Varying a minibinder against bacterioferritin

A helical surface rich in lysine, glutamine and asparagine poses an awkward chemical problem. These side chains are flexible and comfortable in water, so a binder must repay the cost of ordering and burying them. The site considered here, on the bacterial iron-storage protein bacterioferritin, mixes such residues with a few nonpolar ones. All structures and outcomes below are computed predictions, plausible but not verified by measurement.

Target sequence: MKGHQQVIDVLNKLLTGELSAMDQYFVHAHMYEDWGLNELYERIKHESDDEREHAAKLIARILFLEGTPDVASRDALTIGKNVQEMLHNDLQYEYKVAANLREAITLCEQLKDYQSRELLELLLEETEDDHMYWLEKQLGLIGKVGLQNYIQSKM

Starting binder, 87 residues: GKKLTKKQKKRVKKIEKRIKELVPKANIPQSPYLKYERIAKKLDPDDPKDKKEYDYYAKLMNAARKKNKKYLKQIIKLHNEEWDIRN

The two are predicted to dock like this:
Amino acid sequence: MKGHQQVIDVLNKLLTGELSAMDQYFVHAHMYEDWGLNELYERIKHESDDEREHAAKLIARILFLEGTPDVASRDALTIGKNVQEMLHNDLQYEYKVAANLREAITLCEQLKDYQSRELLELLLEETEDDHMYWLEKQLGLIGKVGLQNYIQSKM
Amino acid sequence: GKKLTKKQKKRVKKIEKRIKELVPKANIPQSPYLKYERIAKKLDPDDPKDKKEYDYYAKLMNAARKKNKKYLKQIIKLHNEEWDIRN
Repeated sequence: MKGHQQVIDVLNKLLTGELSAMDQYFVHAHMYEDWGLNELYERIKHESDDEREHAAKLIARILFLEGTPDVASRDALTIGKNVQEMLHNDLQYEYKVAANLREAITLCEQLKDYQSRELLELLLEETEDDHMYWLEKQLGLIGKVGLQNYIQSKM
Repeated sequence: GKKLTKKQKKRVKKIEKRIKELVPKANIPQSPYLKYERIAKKLDPDDPKDKKEYDYYAKLMNAARKKNKKYLKQIIKLHNEEWDIRN
């Protein structure tokens, strides 16, 4: 099916975001594992895997629209130096992804690409209700118990 | 955040009061854990001369950490409940 070029372009921008998040969370997960923070390792590795699944859905949609997936582009990764900074940087990136998803949903609605809009609405829900919500909860907990106690709880 | 009902506001205040009571009990700097860890690090568990003393302090470290984790689990549960109420 030959799709709107504007939709293909915005899907590729989103794909760059998902692949960048996948790589950043993968690196952070392995840093947590190296530090003995196995509970954080398991959660953040799972989030990296989820971003890979989101990327697969975007690739499939781009190919259906007869576009070419851009799998080489990346945003600059923001690797933190400690647990609090790593959680903060991940959350800031999720805010960027959510904002980009909202813009893309608006474009798909304007161009009457309802199948692309429906896919992106699902990705936005998973981004906000799972990834962002969990990150916000962790940073809030650090504020209540302090970083040392938080780290101890995640060993 | 969303606007809370009267019942939700009362629950949140109760949670916050309880967390304030629990945090000092969970605080790692007030635990003897760090004292025992420093002593154990000077011992070699593979050296027969150090083995018994190392095992003694390792047991004390585990006991101190268990109490700290017990209070942290309670705080985390309350924090997660409060967060879900507020968001």

The starting binder engaged the target mainly through its second helix. There, L72 lay against target N149 and S153, I75 and I76 met target V145 and L141, and the stretch from H79 to D84 covered the target face between Y133 and K144. From the first helix, I28 reached target N149 and Q152. Each mutant was made from, and compared with, the best binder so far, called the current lead. All mutations were in the binder.

R65S shortened a second-helix arginine that only grazed target Q152 and M155. Relative to the starting design, it made the protein a poorer predicted binder. The mutant could not be placed on the target with confidence, so its contacts offered no explanation.

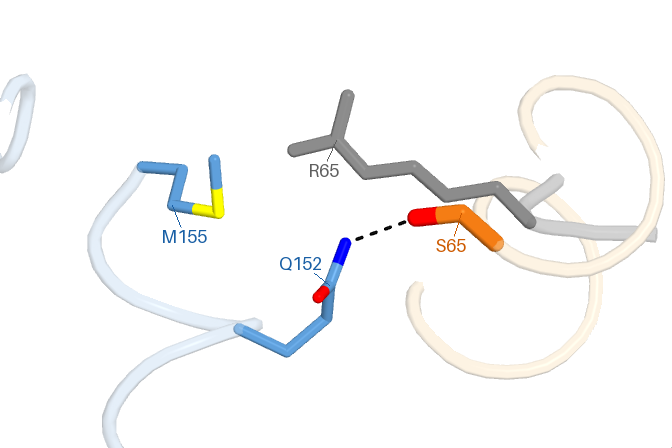
R65S beside target Q152 and M155, with the old side chain in gray, the new one in orange and target residues in blue. Only one of the repeated predictions is pictured each time, with dashes for its possible hydrogen bonds; the text counts only contacts that most of the models share.

W83F changed a tryptophan near the end of the second helix that rested on target Y133, E136, K137 and G140 and hydrogen-bonded to Y133 through its backbone. Predicted affinity improved, and this mutant became the current lead. Phenylalanine kept the packing on target Y133, E136 and K137, without the G140 contact or the hydrogen bond. The smaller ring may have fitted more easily against the tyrosine and the carbon stems of the charged residues.

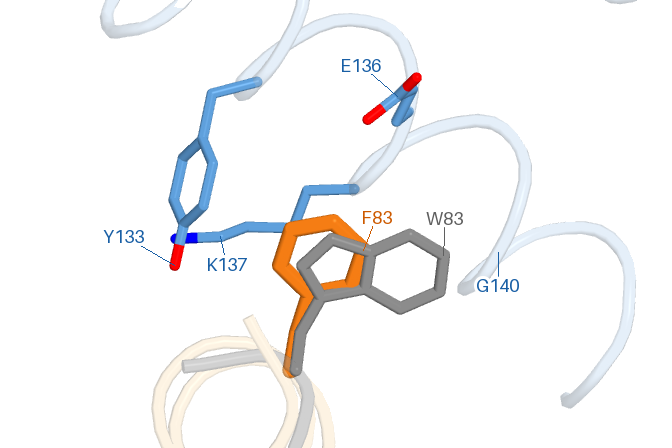
W83F with target Y133, E136, K137 and G140.

K52P+R65H+R86T altered the second helix, where R65 now leaned on target Q152 and neither K52 nor R86 had a lasting target contact. For the binder carrying these mutations, modelled association was strongly favored, and all three were carried forward with W83F. H65 lay against target Q152 and hydrogen-bonded to its backbone. On the first helix, Q30 and L34 gained packing on target Q148, and Q30 bonded to target N149. Closer engagement of that helix may explain the gain, but no single mutation can be credited.

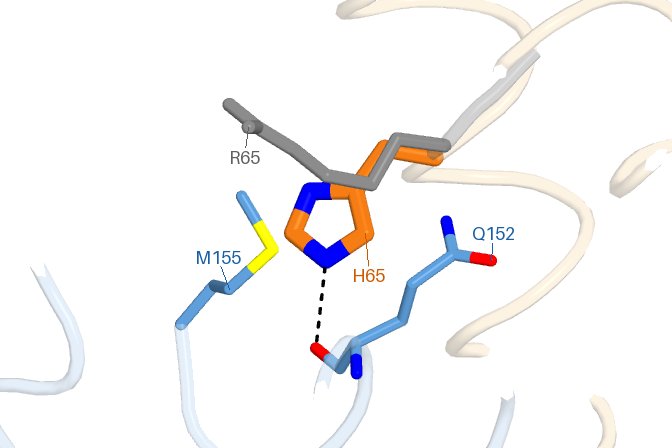
R65H with target Q152 and M155.

L34Q put an amide in place of the first-helix leucine that rested on target Q148. For this variant, computed affinity fell far below that of the current lead. Q34 found no stable partner, binder Q30 let go of target Q148 and N149, and binder Y33 lost its contact with target Q152. The leucine probably helped seat this whole stretch of helix.

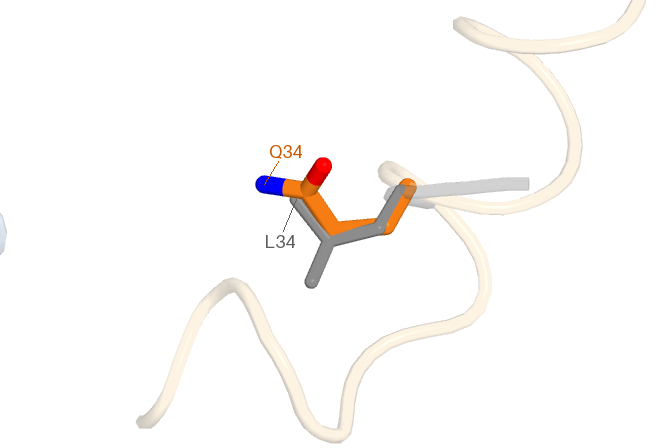
L34Q, with the old binder superimposed on the new pose and no target residue near enough to draw.

N80Y enlarged a second-helix asparagine that sat against target K137. With this mutation, the binder was predicted to bind much less tightly. The tyrosine kept that contact and added a hydrogen bond to target Q138, but binder Q30 and Y33 lost their contacts while others formed, including binder I19 on target K144. The bulky ring seems to have shifted the binder, so a local gain came at a distant cost.

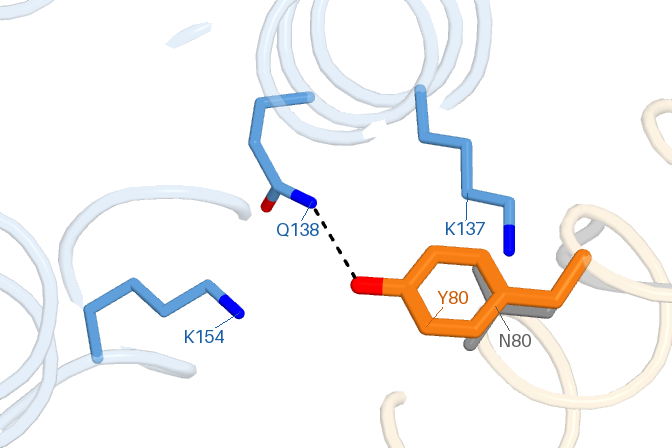
N80Y with target K137, Q138 and K154.

A26G+N27D+D84Y involved both helices. A26 had brushed target N149, N27 had hydrogen-bonded to it, and D84 had formed a hydrogen bond with target Y133 and a salt bridge with target K137. Relative to the current lead, the combination made a far poorer binder in the model. G26 and D27 held no steady contact, and Y84 only skimmed target Y133. Lost polar pairings were a likely cause, perhaps compounded by glycine loosening the helix, though the effects could not be separated.

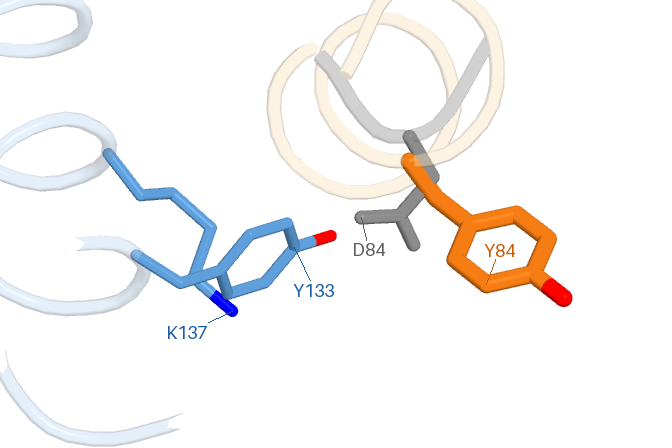
D84Y with target Y133 and K137.

Q30L replaced the first-helix glutamine that touched target Q148 and hydrogen-bonded to target N149. The prediction was an improvement in affinity, and Q30L joined the current lead. Leucine gave up the hydrogen bond but spanned target Q148 and Q152, while Q152 also gained a hydrogen bond from binder H65 and packing from binder L72. Glutamines have carbon stems beneath their polar tips, and covering those on the target may have been worth more than a bond that water could also supply.

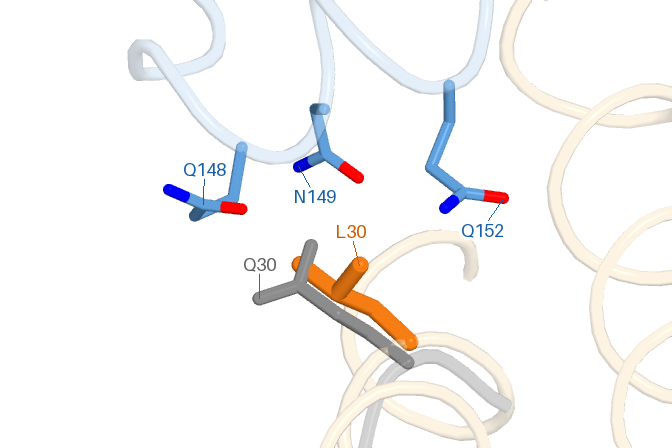
Q30L with target Q148, N149 and Q152.

N68H+L72Q+H79W changed the contact face of the second helix. N68 had bonded to target N149 and touched Q152, and L72 had covered target N149, Q152 and S153. H79 had nestled against target G140, L141 and K144, hydrogen-bonding to K144 and the backbone of K137 and L141. For this binder, predicted association was strongly disfavored. H68 and Q72 still reached the target, but W79 lost the bonds to target L141 and K144, and binder L34 left target Q148. A disturbed fit around the histidine was plausible, although any of the three mutations could have been responsible.

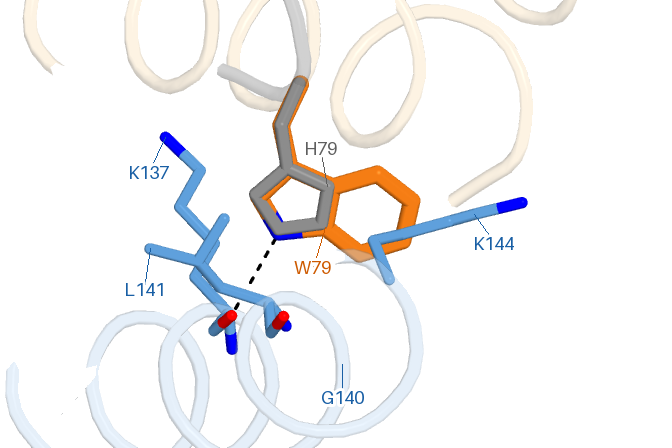
H79W with target K137, G140, L141 and K144.

L30N exchanged the leucine lying across target Q148 and Q152 for a polar residue of similar size. For this variant, expected affinity dropped sharply. Asparagine hydrogen-bonded to target N149, as glutamine once had, but packed against neither target glutamine, and binder N68 slipped off target Q152. This supported the idea that position 30 benefited more from nonpolar coverage than from a hydrogen bond.

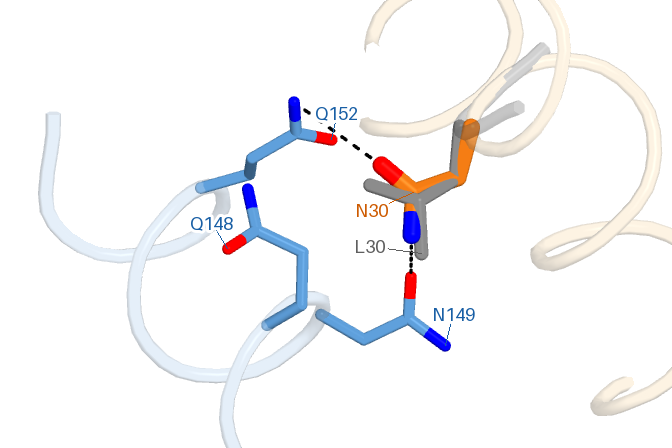
L30N with target Q148, N149 and Q152.

F83L removed the aromatic ring that met target Y133, E136 and K137. With leucine there, the modelled binder appeared to bind less tightly. L83 still touched target Y133 and K137, and backbone hydrogen bonds to Y133 formed, but the E136 contact vanished, as did that between binder N80 and target K137. Since phenylalanine outranked both tryptophan and leucine, a flat ring of moderate size probably matched this patch best.

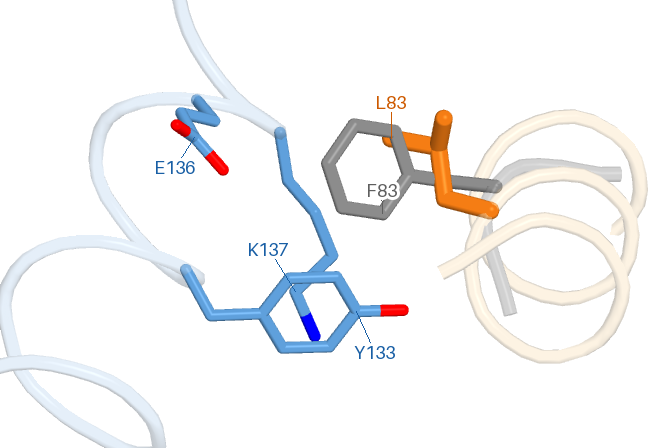
F83L with target Y133, E136 and K137.

L72I moved the branch point of the side chain that covered target N149, Q152 and S153. It gave a binder predicted to be about equivalent to the current lead, and leucine was retained. Isoleucine stayed against target N149 and S153 without reaching Q152. That particular contact seemed dispensable as long as a similar nonpolar group filled the space.

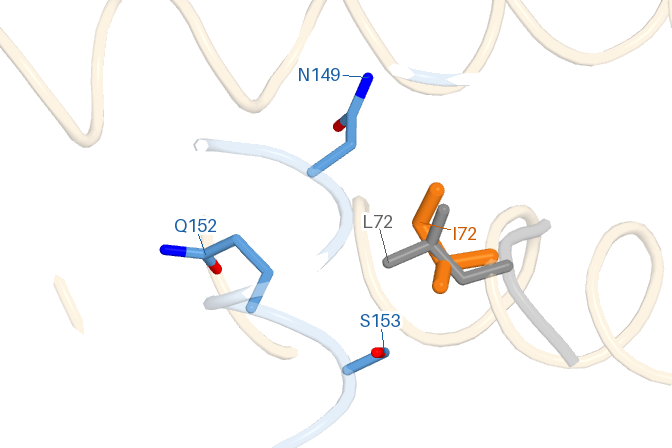
L72I with target N149, Q152 and S153.

N68E put a longer, charged side chain where asparagine had hydrogen-bonded to target N149 and leaned on Q152. Computed affinity showed a large decline from the current lead. Glutamate made no persistent contact, binder N27 lost its bond to target N149, and binder L30 came away from target Q148 and Q152. A carboxylate is costly to bury and cannot donate a hydrogen bond, which may have unsettled this cluster of amides.

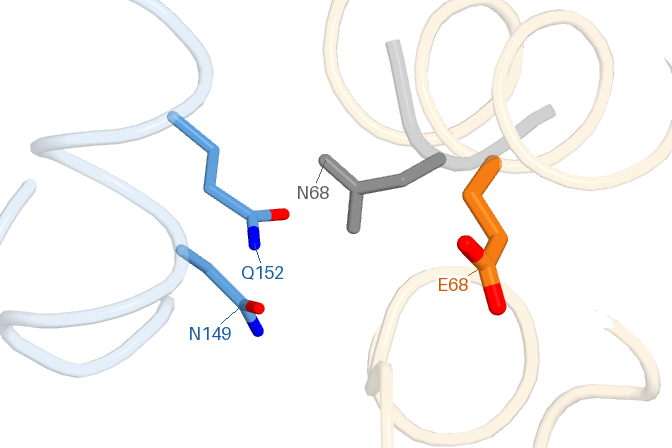
N68E with target N149 and Q152.

L30T placed a short, beta-branched residue at the position spanning target Q148 and Q152. For the binder carrying it, association was heavily disfavored in the prediction. Threonine did not hold on to the target, and binder Y33 and N68 lost their contacts too. It probably lacked leucine's reach, and its weaker preference for helices may have added to the cost.

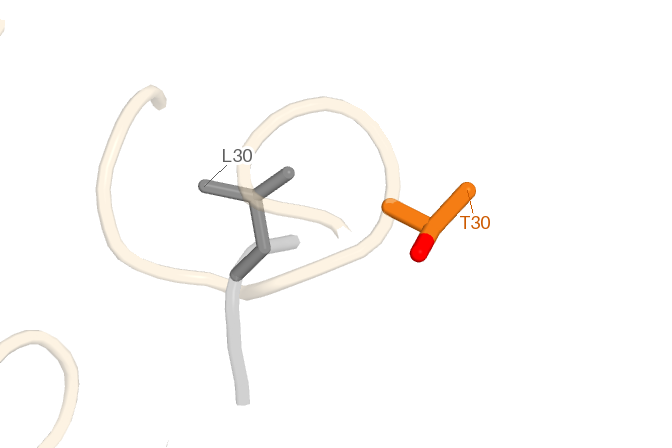
L30T, with the old binder overlaid on the new pose and no target residue close enough to show.

L30F offered a larger, aromatic side chain in place of the same leucine on target Q148 and Q152. For this variant, predicted affinity fell, though less steeply than with asparagine or threonine. The ring preserved contact with both glutamines, but binder L34 lost its packing on target Q148, and binder N68 its packing on target Q152. Nonpolar character apparently helped, while the extra bulk may have crowded out the neighbors.

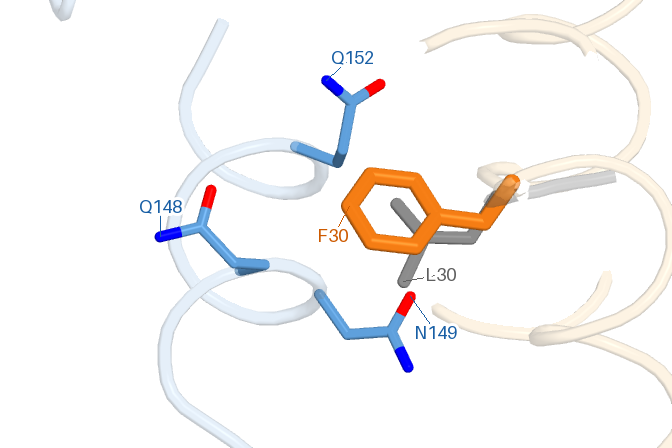
L30F with target Q148, N149 and Q152.

N27R+H65N+K69F replaced residues that hydrogen-bonded, respectively, to target N149, Q152 and the backbone of M155, with H65 also resting on Q152. With these mutations, the binder was expected to hold the target far less tightly. R27 only brushed target K144, V145 and N149, N65 kept the bond to target Q152 without the packing, and F69 had no regular partner. Binder N68 and L72 also drew away from target Q152. The losses probably added up, but their shares were unknown.

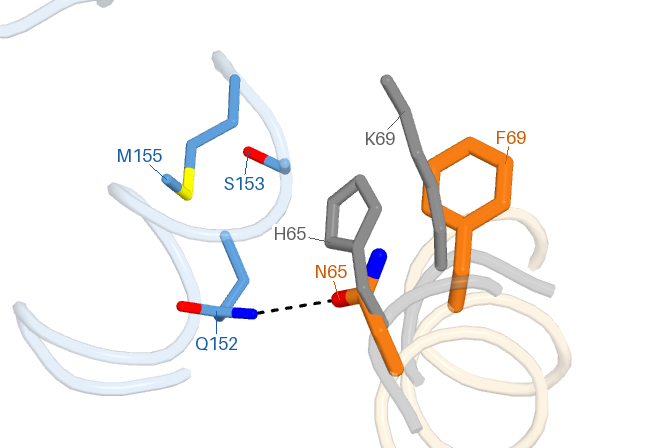
H65N+K69F with target Q152, S153 and M155.

H65R+N68F+N80V changed the histidine bonded to target Q152, the asparagine linking target N149 and Q152, and the asparagine against target K137. Relative to the current lead, the result was a much poorer predicted binder. No reliable bound arrangement emerged, so the new contacts could not be read. The earlier N68E result made position 68 a suspect, without clearing the other two.

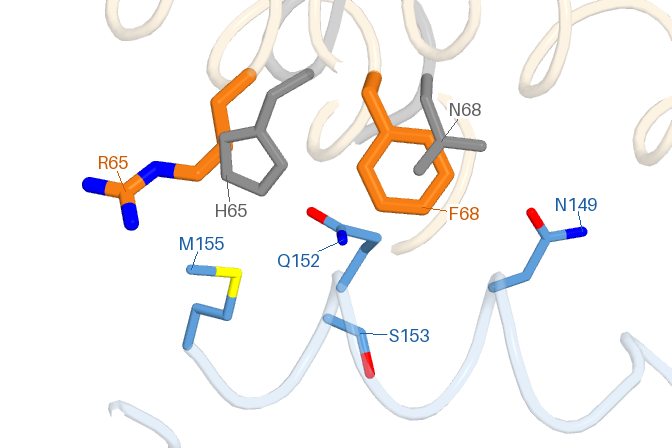
H65R+N68F with target N149, Q152, S153 and M155.

L72K introduced a charge at the leucine seated on target N149, Q152 and S153. For this variant, modelled affinity fell steeply. Lysine touched only target N149, bonding to its backbone, and binder L30, H65 and N68 all lost their packing on target Q152. Given that isoleucine was tolerated, this position likely needed a compact nonpolar side chain to support the contacts around it.

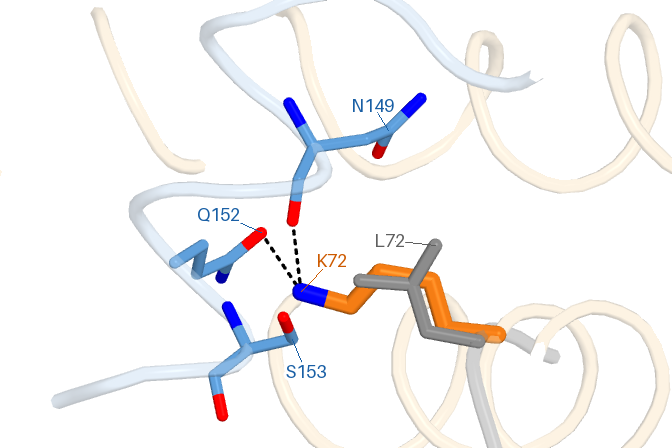
L72K with target N149, Q152 and S153.

The best design overall carried Q30L+K52P+R65H+W83F+R86T. It was predicted to bind far better than the starting design, and its interface was modelled with confidence.

Its sequence: GKKLTKKQKKRVKKIEKRIKELVPKANIPLSPYLKYERIAKKLDPDDPKDKPEYDYYAKLMNAAHKKNKKYLKQIIKLHNEEFDITN

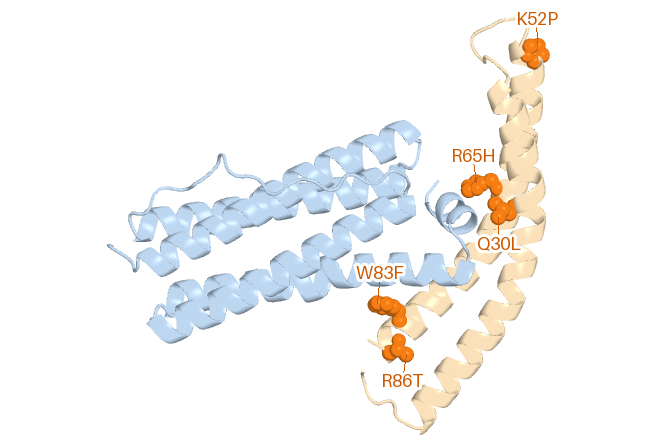
The whole final complex, with the target in pale blue, the binder in pale orange and side chains that differ from the start as orange spheres.

Around target Q148, N149, Q152 and S153, the predictions favored medium-sized nonpolar side chains, despite the polarity of the surface: leucine at binder positions 30 and 34, and leucine or isoleucine at 72. Beside them, they favored a neutral amide at binder position 68. Binder N27, H65 and K69 supplied further hydrogen bonds, although their value was never isolated.

Farther along the site, the favored design set I75 and I76 on target V145 and L141, fitted H79 over target G140, and paired E82 and D84 with target K144 and K137. None of these binder residues was varied alone. Direct comparisons favored phenylalanine at binder position 83, against target Y133, and asparagine over tyrosine at 80.

The predictions argued against polar residues at binder positions 30 and 34, serine at 65, glutamate at 68, lysine at 72, and excess bulk at 30, 80 or 83. Above all, they favored side chains that let both helices stay seated together, and a new hydrogen bond did not make up for disturbing that fit.